The target is HsaB, the reductase subunit of a flavin-dependent monooxygenase from Streptomyces.

Target sequence: MIGGSLLDTLLTSCVVVTSRDGDEPRGCLVGSVMPVGYDAGVVAFALTAGSRTERAVAGSGVAALHVLAADDLATARVFAADVDRFGTVPWSPGVLGAPVLGGVAGVLEMAVTASCAAGGCRVFCGEVRHATSTGTPGRVLTITEIRERGVESSRTSMGEGT

Starting minibinder sequence: NSKFGFDEEEVEREFERLERERREARERGDPKRAAEAWDQLMALRFQVMFNVLGALFNFDEEARSELERNMNAKMRAMQQ

The predicted pose of the binder on its target:
């Protein structure tokens, strides 16, 4: 199965979801993500309806999901904040065309197979078509660690609305 | 009263309320409150996703069983 043990990390982590709007990279930090089917490599995630990332995933039909290394809260904060995300984190186009971030613990590149709008969200299901990981087993950044250290307590992103 | 087992208009209002709370907390320099709002937004979005997936896979017992196991695991992680 494509993705292997990287799929299980989705149960305890947030990911950065990236996609493209034409040539424009889009991406955000997502906690509403989980594997749905391991044999076919199906992953689901939810985005706010109308957001830039949601429109990019819906329009392009592709996404890349990034599992962050345990010590990389900085990337999580960038993709949770209103900043120049793709000017801050290095990236290049992936196998399916979605932006792939450098320096992450793992990447799941997927093609969207279904989506559904509900309650101000759009839920996407995608099939993983390409997966990479660092190859060294290690800790990944978890939801618990993000909550304890604060996605909103970044000295940069929390600085008085700048 | 919705096909996904929740009132979609009520959920949309709750998203709007929490987004407003997060924005206002950030504006007044209250990161603890902003983080609480972020947590509630994440949990609400996940619950929406779970209900949608439950409706989509309700006729496939194996897929539904796997979904429920993964949902429970994710819920446990979010409660820590």
């Amino acid at each position: 199965m494509i993705g292997g043990s990287l799929l299980d990390t989705l149960l305890t982590s947030c990911v950065v979801v990236t996609s493209r709007d034409g040539d424009e990279p889009r991406g955000c930090l997502v906690g509403s993500v989980m594997p749905v089917g391991y044999d076919a490599g199906v992953v689901a995630f939810a985005l706010t309806a109308g957001s830039r990332t949601e429109r990019a995933v819906a329009g392009s039909g592709v996404a890349a999901l990034h599992v962050l290394a345990a010590d990389d809260l900085a990337t999580a904060r960038v993709f949770a904040a209103d900043v120049d995300r793709f000017g801050t984190v290095p990236w290049s186009p992936g196998v399916l065309g979605a932006p792939v971030l450098g320096g992450v613990a793992g990447v799941l590149e997927m093609a969207v197979t279904a989506s559904c709008a509900a309650g101000g969200c759009r839920v996407f299901c995608g099939e993983v078509r390409h997966a990479t990981s660092t190859g060294t087993p290690g800790r990944v950044l978890t939801i618990t660690e993000i909550r304890e250290r604060g996605v909103e307590s970044s000295r940069t992103s929390m600085g008085e609305g700048t | 009263n919705s096909k996904f087992g929740f009132d979609e208009e009520e959920v949309e209002r709750e998203f709007e309320r929490l987004e407003r709370e997060r924005r206002e907390a950030r504006e007044r320099g209250d990161p603890k409150r902003a983080a609480e709002a972020w947590d509630q937004l994440m949990a609400l979005r996940f619950q929406v996703m779970f209900n949608v997936l439950g409706a989509l896979f309700n006729f496939d017992e194996e897929a539904r069983s796997e979904l429920e196991r993964n949902m429970n695991a994710k819920m446990r992680a979010m409660q820590q």

All structures and outcomes here are computational predictions, assessed at the binding interface, and none is a measurement.

Round 1 makes the substitutions F15M+L67G in the starting binder, and computed binding goes down. In helix 1, F15 lies against target G119 and C121, whereas methionine keeps only C121. In helix 3, L67 merely grazes target M34, but with glycine there the binder's F46 and M49 also lose M34. Glycine may loosen the helix. The starting sequence remains the working design.

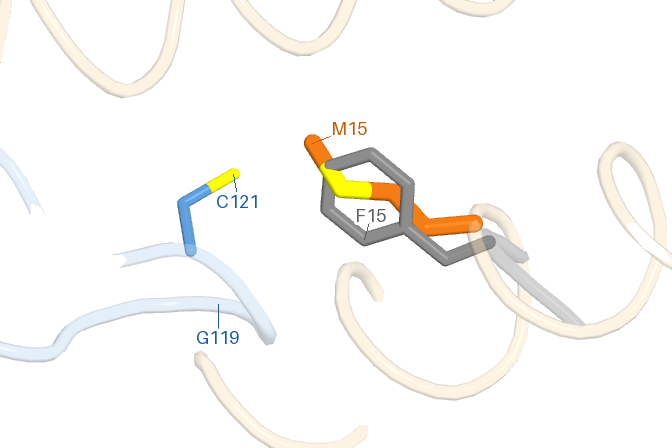
F15M near target G119 and C121, with the old side chain gray, the new one orange and target residues blue. The close-ups each come from a single predicted structure, whose polar contacts are dashed; some don't hold up in repeat predictions, and the text doesn't count them.

In round 2, F4H+A73E sends computed binding sharply down. F4, in the binder's N-terminal loop, rests on target C116 and A118, which the more polar histidine only brushes. E73 in helix 3 gains contact with target L11, but sets a charge against a hydrophobic side chain. Either change could be costly, and neither is kept.

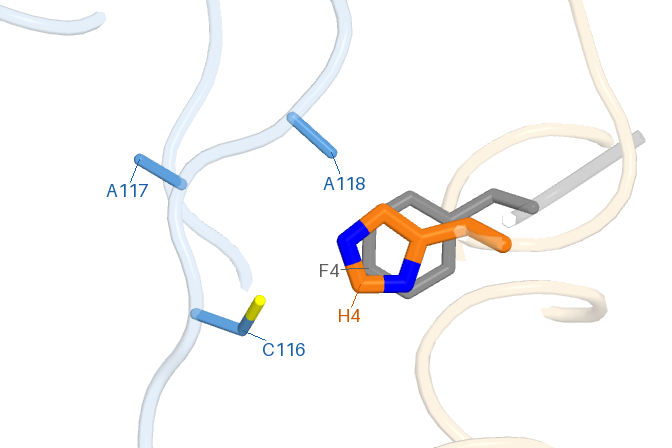
F4H beside target C116, A117 and A118.

Round 3 tries E12K+P31I, and computed binding falls. Lysine meets target G120 just as glutamate did, while isoleucine in helix 2 gives up proline's faint contact with target E152 and S153. Nearby, binder W38 shifts from target I146 and V151 to I143 and R147. These contacts offer no clear explanation, and the pair is dropped.

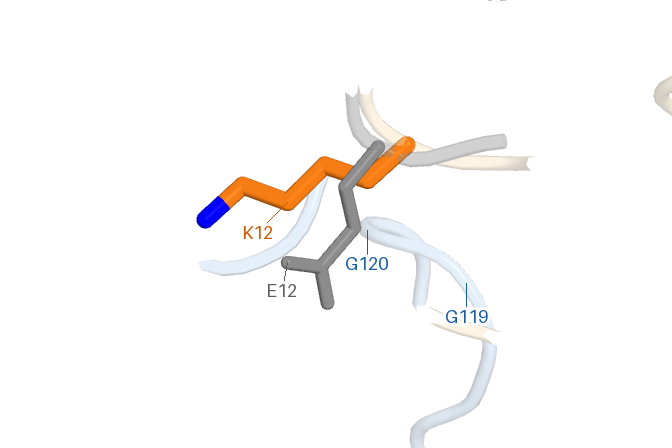
E12K with target G119 and G120.

With F15L+K74E in round 4, computed binding goes down steeply. K74 in helix 3 hydrogen-bonds to the target backbone at L10, S13, G31 and V33, an arrangement suited to an ammonium group among carbonyl oxygens. Glutamate cannot donate such bonds and instead finds the backbone of target T12. L15 moves to target G120, but the missing lysine is the likelier cause. Both are discarded.

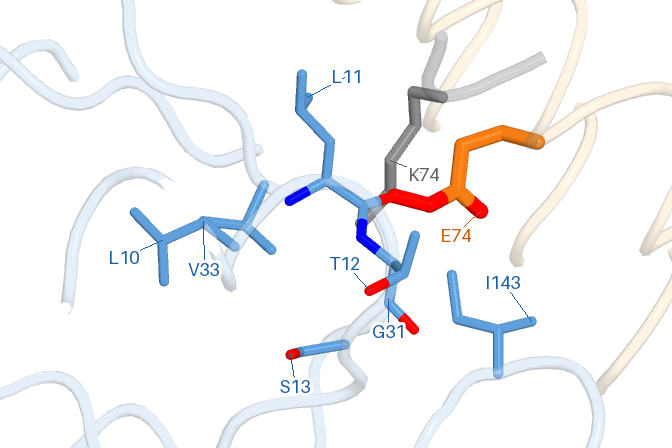
K74E among target L10, L11, T12, S13, G31 and V33.

Round 5 introduces F4E+L53F, which lowers computed binding. Glutamate leaves the target's C116/A118 patch uncovered, and the bulkier F53 in helix 2 contacts target V36 in place of A44. Binder R22 and R26 also lose their salt bridges to target E152, suggesting that helix 1 sits differently. The working design is unchanged.

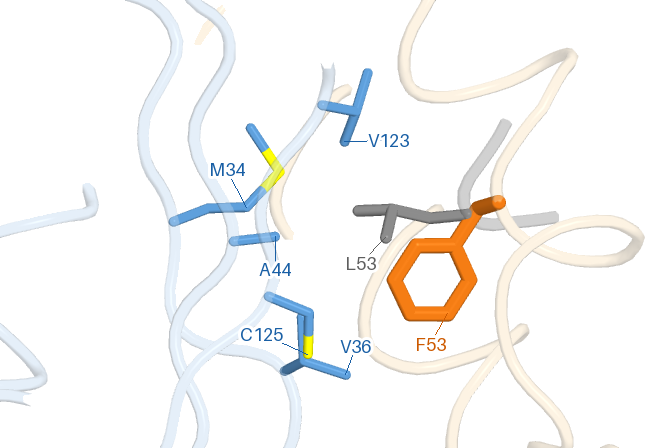
L53F near target M34, V36, A44, V123 and C125.

A34N+K74Q, in round 6, brings a large drop in computed binding. Glutamine still bonds to the backbone of target L10 and V33 but loses S13 and G31, so a neutral amide seems an incomplete substitute for lysine. In helix 2, N34 only skims target E152, against which alanine sat closely. Neither is retained.

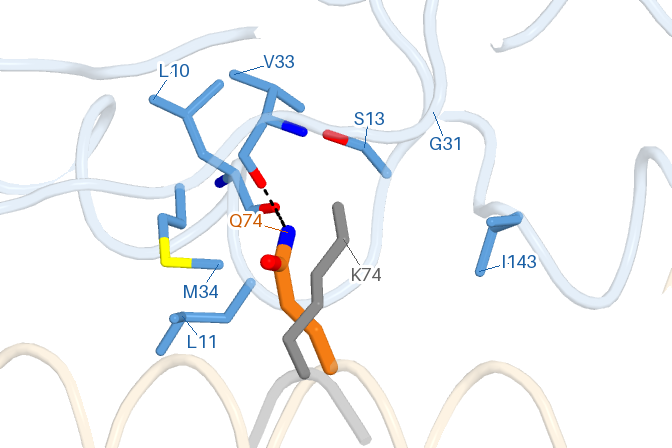
K74Q with target L10, L11, S13, G31 and V33.

Round 7 tests E8F+E66Q, and computed binding declines. E8 in helix 1 hydrogen-bonds to the backbone of target G119, which a phenyl ring cannot do. F8 instead settles on target A118 as binder F4 loses that contact, so the rings may compete. Q66 in helix 3 preserves the contact with target Y38. The pair is set aside.

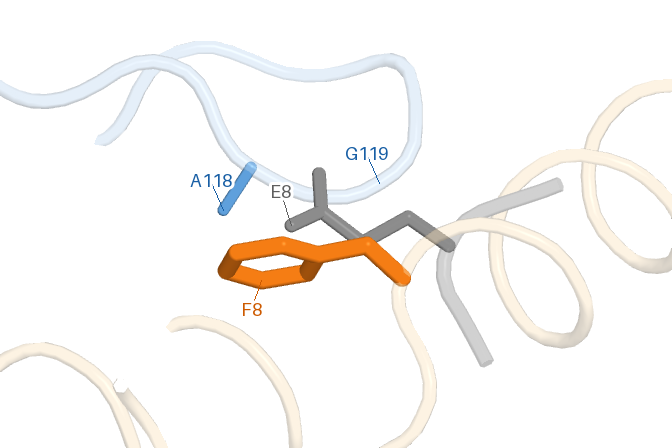
E8F beside target A118 and G119.

Computed binding goes down with V48A+E66L in round 8. V48 in helix 2 fits against target A118 and C121, which alanine scarcely reaches. Binder F4 loses A118 too, and binder E8 loses its bond to target G119, consistent with looser packing around this turn. L66 still touches target Y38. Neither substitution goes forward.

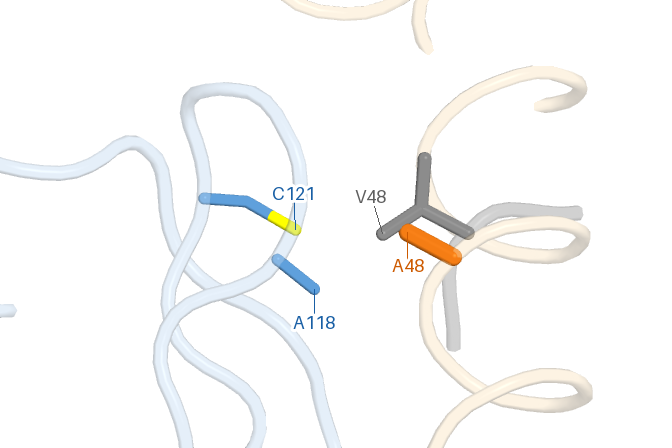
V48A with target A118 and C121.

In round 9, M42Y+R45S in helix 2 reduces computed binding. Tyrosine keeps methionine's contact with target G31 and adds I143. The long R45 side chain, however, spans target A46, L47 and C121 and hydrogen-bonds to T48, whereas serine offers only a bond to target S32. That lost coverage may outweigh the gain, and the working design stands.

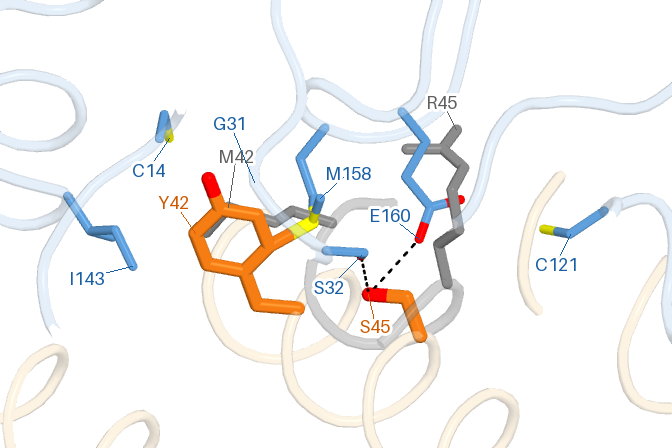
M42Y+R45S near target G31, S32, C121 and I143.

Round 10 combines E8K+F15Y, and computed binding goes far down. Lysine loses the hydrogen bond to target G119, plausibly because it cannot accept one from a backbone NH. Tyrosine leaves target G119 and C121 and makes only glancing contact with T48 and S157. With helix 1 apparently less well seated, both are rejected.

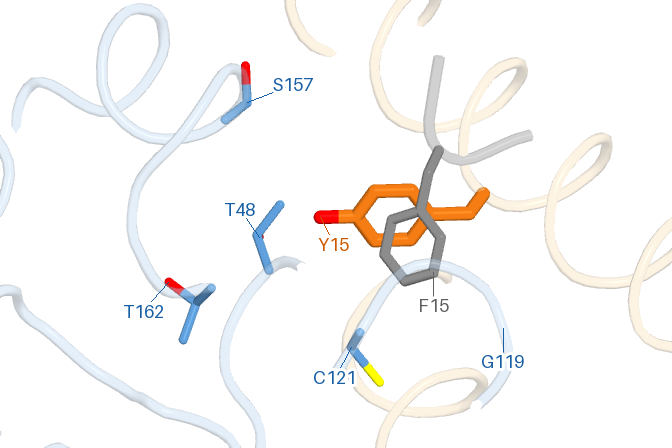
F15Y with target T48, G119, C121 and S157.

With A35I+W38F in round 11, computed binding goes up. Both lie in helix 2, facing the target's C-terminal helix. A35 hardly touches target E152, while the larger isoleucine rests on R147. Phenylalanine trades tryptophan's contacts with target L29, I146 and V151 for I143 and R147. Together they may fit this helix more snugly, including the aliphatic stem of R147, though their contributions cannot be separated. This becomes the working design.

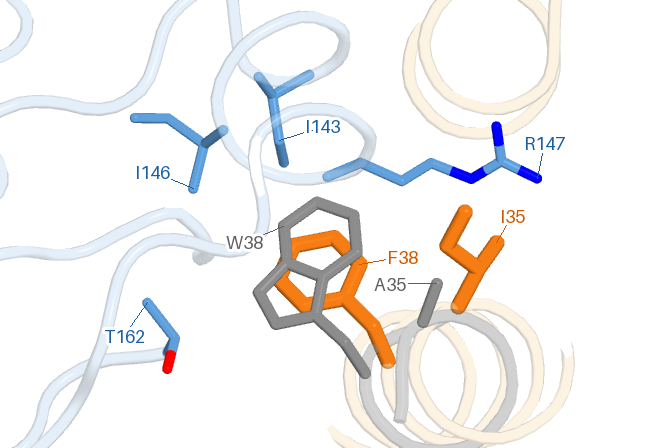
W38F+A35I near target I143, I146 and R147, with the old binder laid onto the new pose.

Round 12 adds E8Q+Q80T, and computed binding goes down from this new level. Glutamine preserves the hydrogen bond to target G119 but not glutamate's close fit against A118 and G119, so that bond alone may not suffice. Binder position 80 is marginal with either residue, although neighboring Q79 loses target R147. The pair is not adopted.

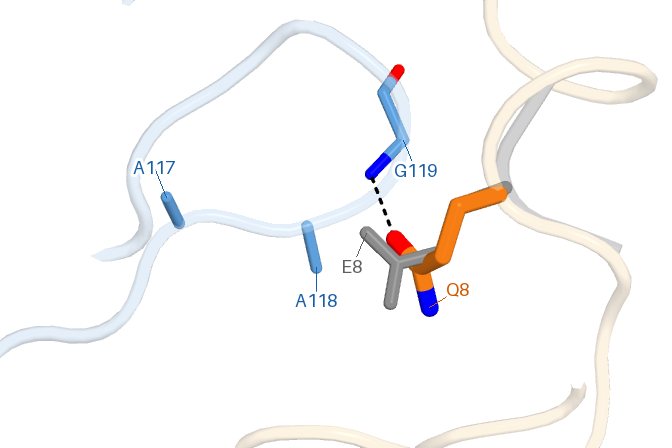
E8Q beside target A117, A118 and G119.

F15L+A73R raises computed binding in round 13. By now F15 only grazes target G119, and leucine is similarly loose near G119 and C121. R73 lightly touches target L11, where alanine had no stable contact. Elsewhere, binder I35 gains target E148, and binder R45 bonds to target S32 while leaving C121. The substituted residues' own contacts explain little, but the pair joins the working design. This result also supports the inference that K74E drove the loss in round 4.

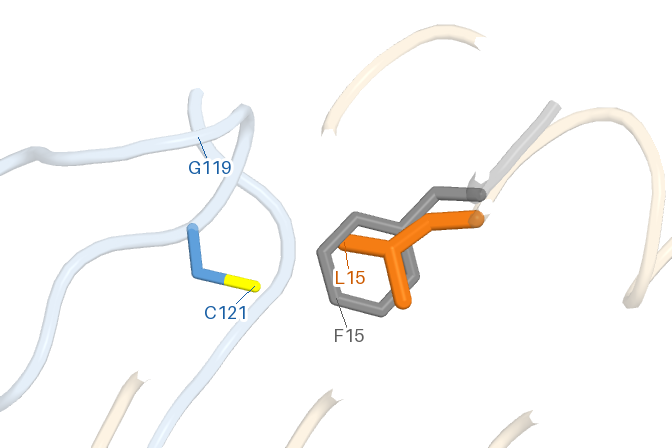
F15L with target G119 and C121.

Round 14 makes E19R+R22Y in helix 1, leaving computed binding about level. R22 loses its salt bridge to target E152, but tyrosine hydrogen-bonds to the backbone of target V151 and lies against M158, which may compensate. R19 reaches target G159, whereas glutamate only brushed T48. The working design stays as it is.

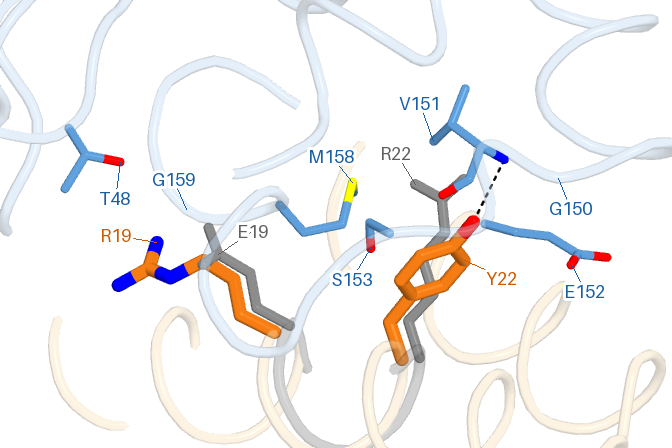
R22Y+E19R near target T48, V151, E152, M158 and G159.

In round 15, R22Y+Q79R produces essentially no change in computed binding. Tyrosine again bonds to the backbone of target V151, this time packing against V151 and S153. R79, at the end of helix 3, contacts target R147 as glutamine did. Tyrosine thus seems a workable alternative at binder position 22, but the pair is not carried forward.

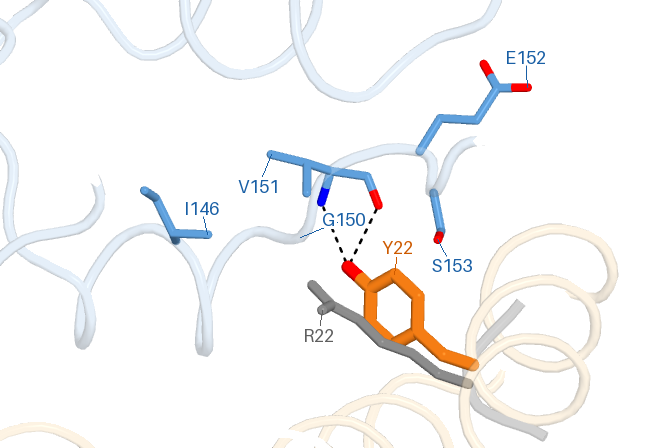
R22Y with target V151, E152 and S153.

Round 16 tries F4S+R22I, and computed binding drops sharply. Neither new residue holds a contact with the target. Serine abandons target C116 and A118, while isoleucine supplies neither arginine's salt bridge nor tyrosine's hydrogen bond. Binder R26 also loses its salt bridge to target E152. Anchors near both ends of helix 1 appear weakened, and both substitutions are discarded.

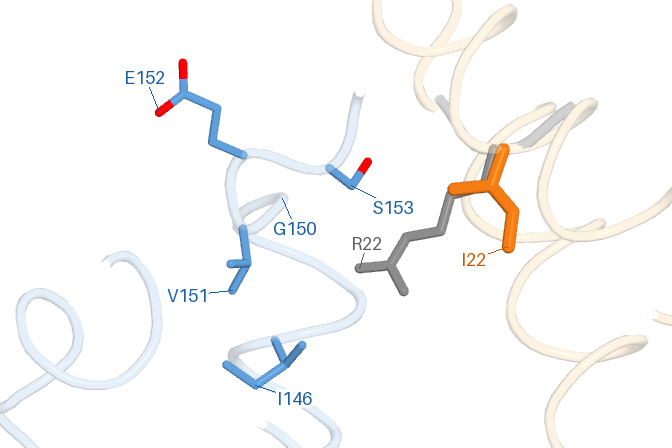
R22I near target G150, V151, E152 and S153.

E8I+R22N takes computed binding down in round 17. Isoleucine cannot hydrogen-bond to target G119 through its side chain and scarcely touches it. Asparagine is polar but probably too short to reach target V151 or E152. Binder R45 also loses its bonds to target S32 and A46. Neither substitution is kept.

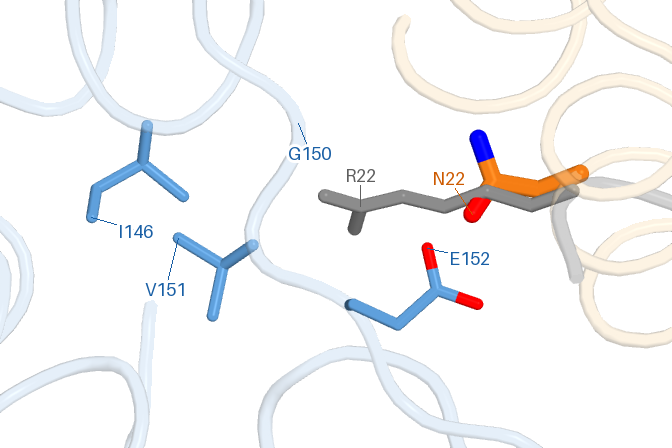
R22N near target G150, V151 and E152.

The best design overall is that of round 13, which carries F15L+A35I+W38F+A73R. Its computed binding is up from the start, and its interface is predicted with confidence.

Final binder sequence: NSKFGFDEEEVERELERLERERREARERGDPKRAIEAFDQLMALRFQVMFNVLGALFNFDEEARSELERNMNRKMRAMQQ

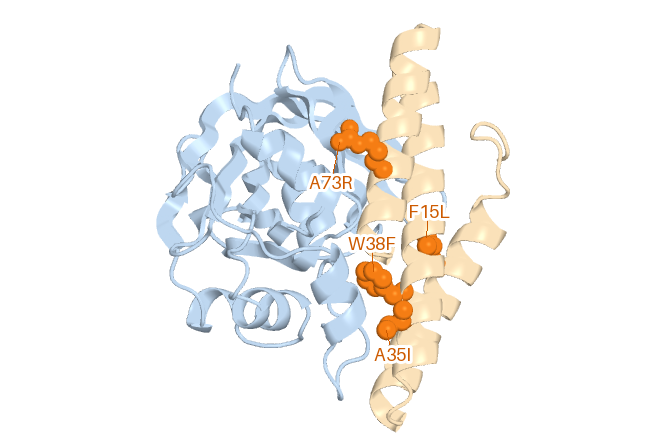
The final complex, with the target pale blue, the binder pale orange and side chains that differ from the start as orange spheres.

The predictions favor a binder with a hydrophobic helix 2, in which M42, F46, M49, V52, L53 and L56 cover the target surface around S32, M34, A44, C116 and V123. Several of these were never varied, so their support comes from the modelled contacts alone. Toward the target's C-terminal helix, the favored combination is binder I35 with F38 against I143, I146, R147 and E148, beside a salt bridge from binder D39 to target R147. Binder L15 and R73 are favored as a pair, for reasons that remain unclear.

Around this core, the predictions favor lysine at binder position 74 for the target backbone at L10, S13, G31 and V33, phenylalanine at 4 for target C116 and A118, and glutamate at 8 for target G119. Binder position 22 seems to need a long hydrogen-bond donor, either arginine for target E152 or tyrosine for the V151 backbone, with binder R26 also pairing with E152. They disfavor replacing K74 or E8, putting polar residues at 4, shortening R45 or V48, and placing isoleucine or asparagine at 22. Because every round changes two residues, each single-position preference remains an inference.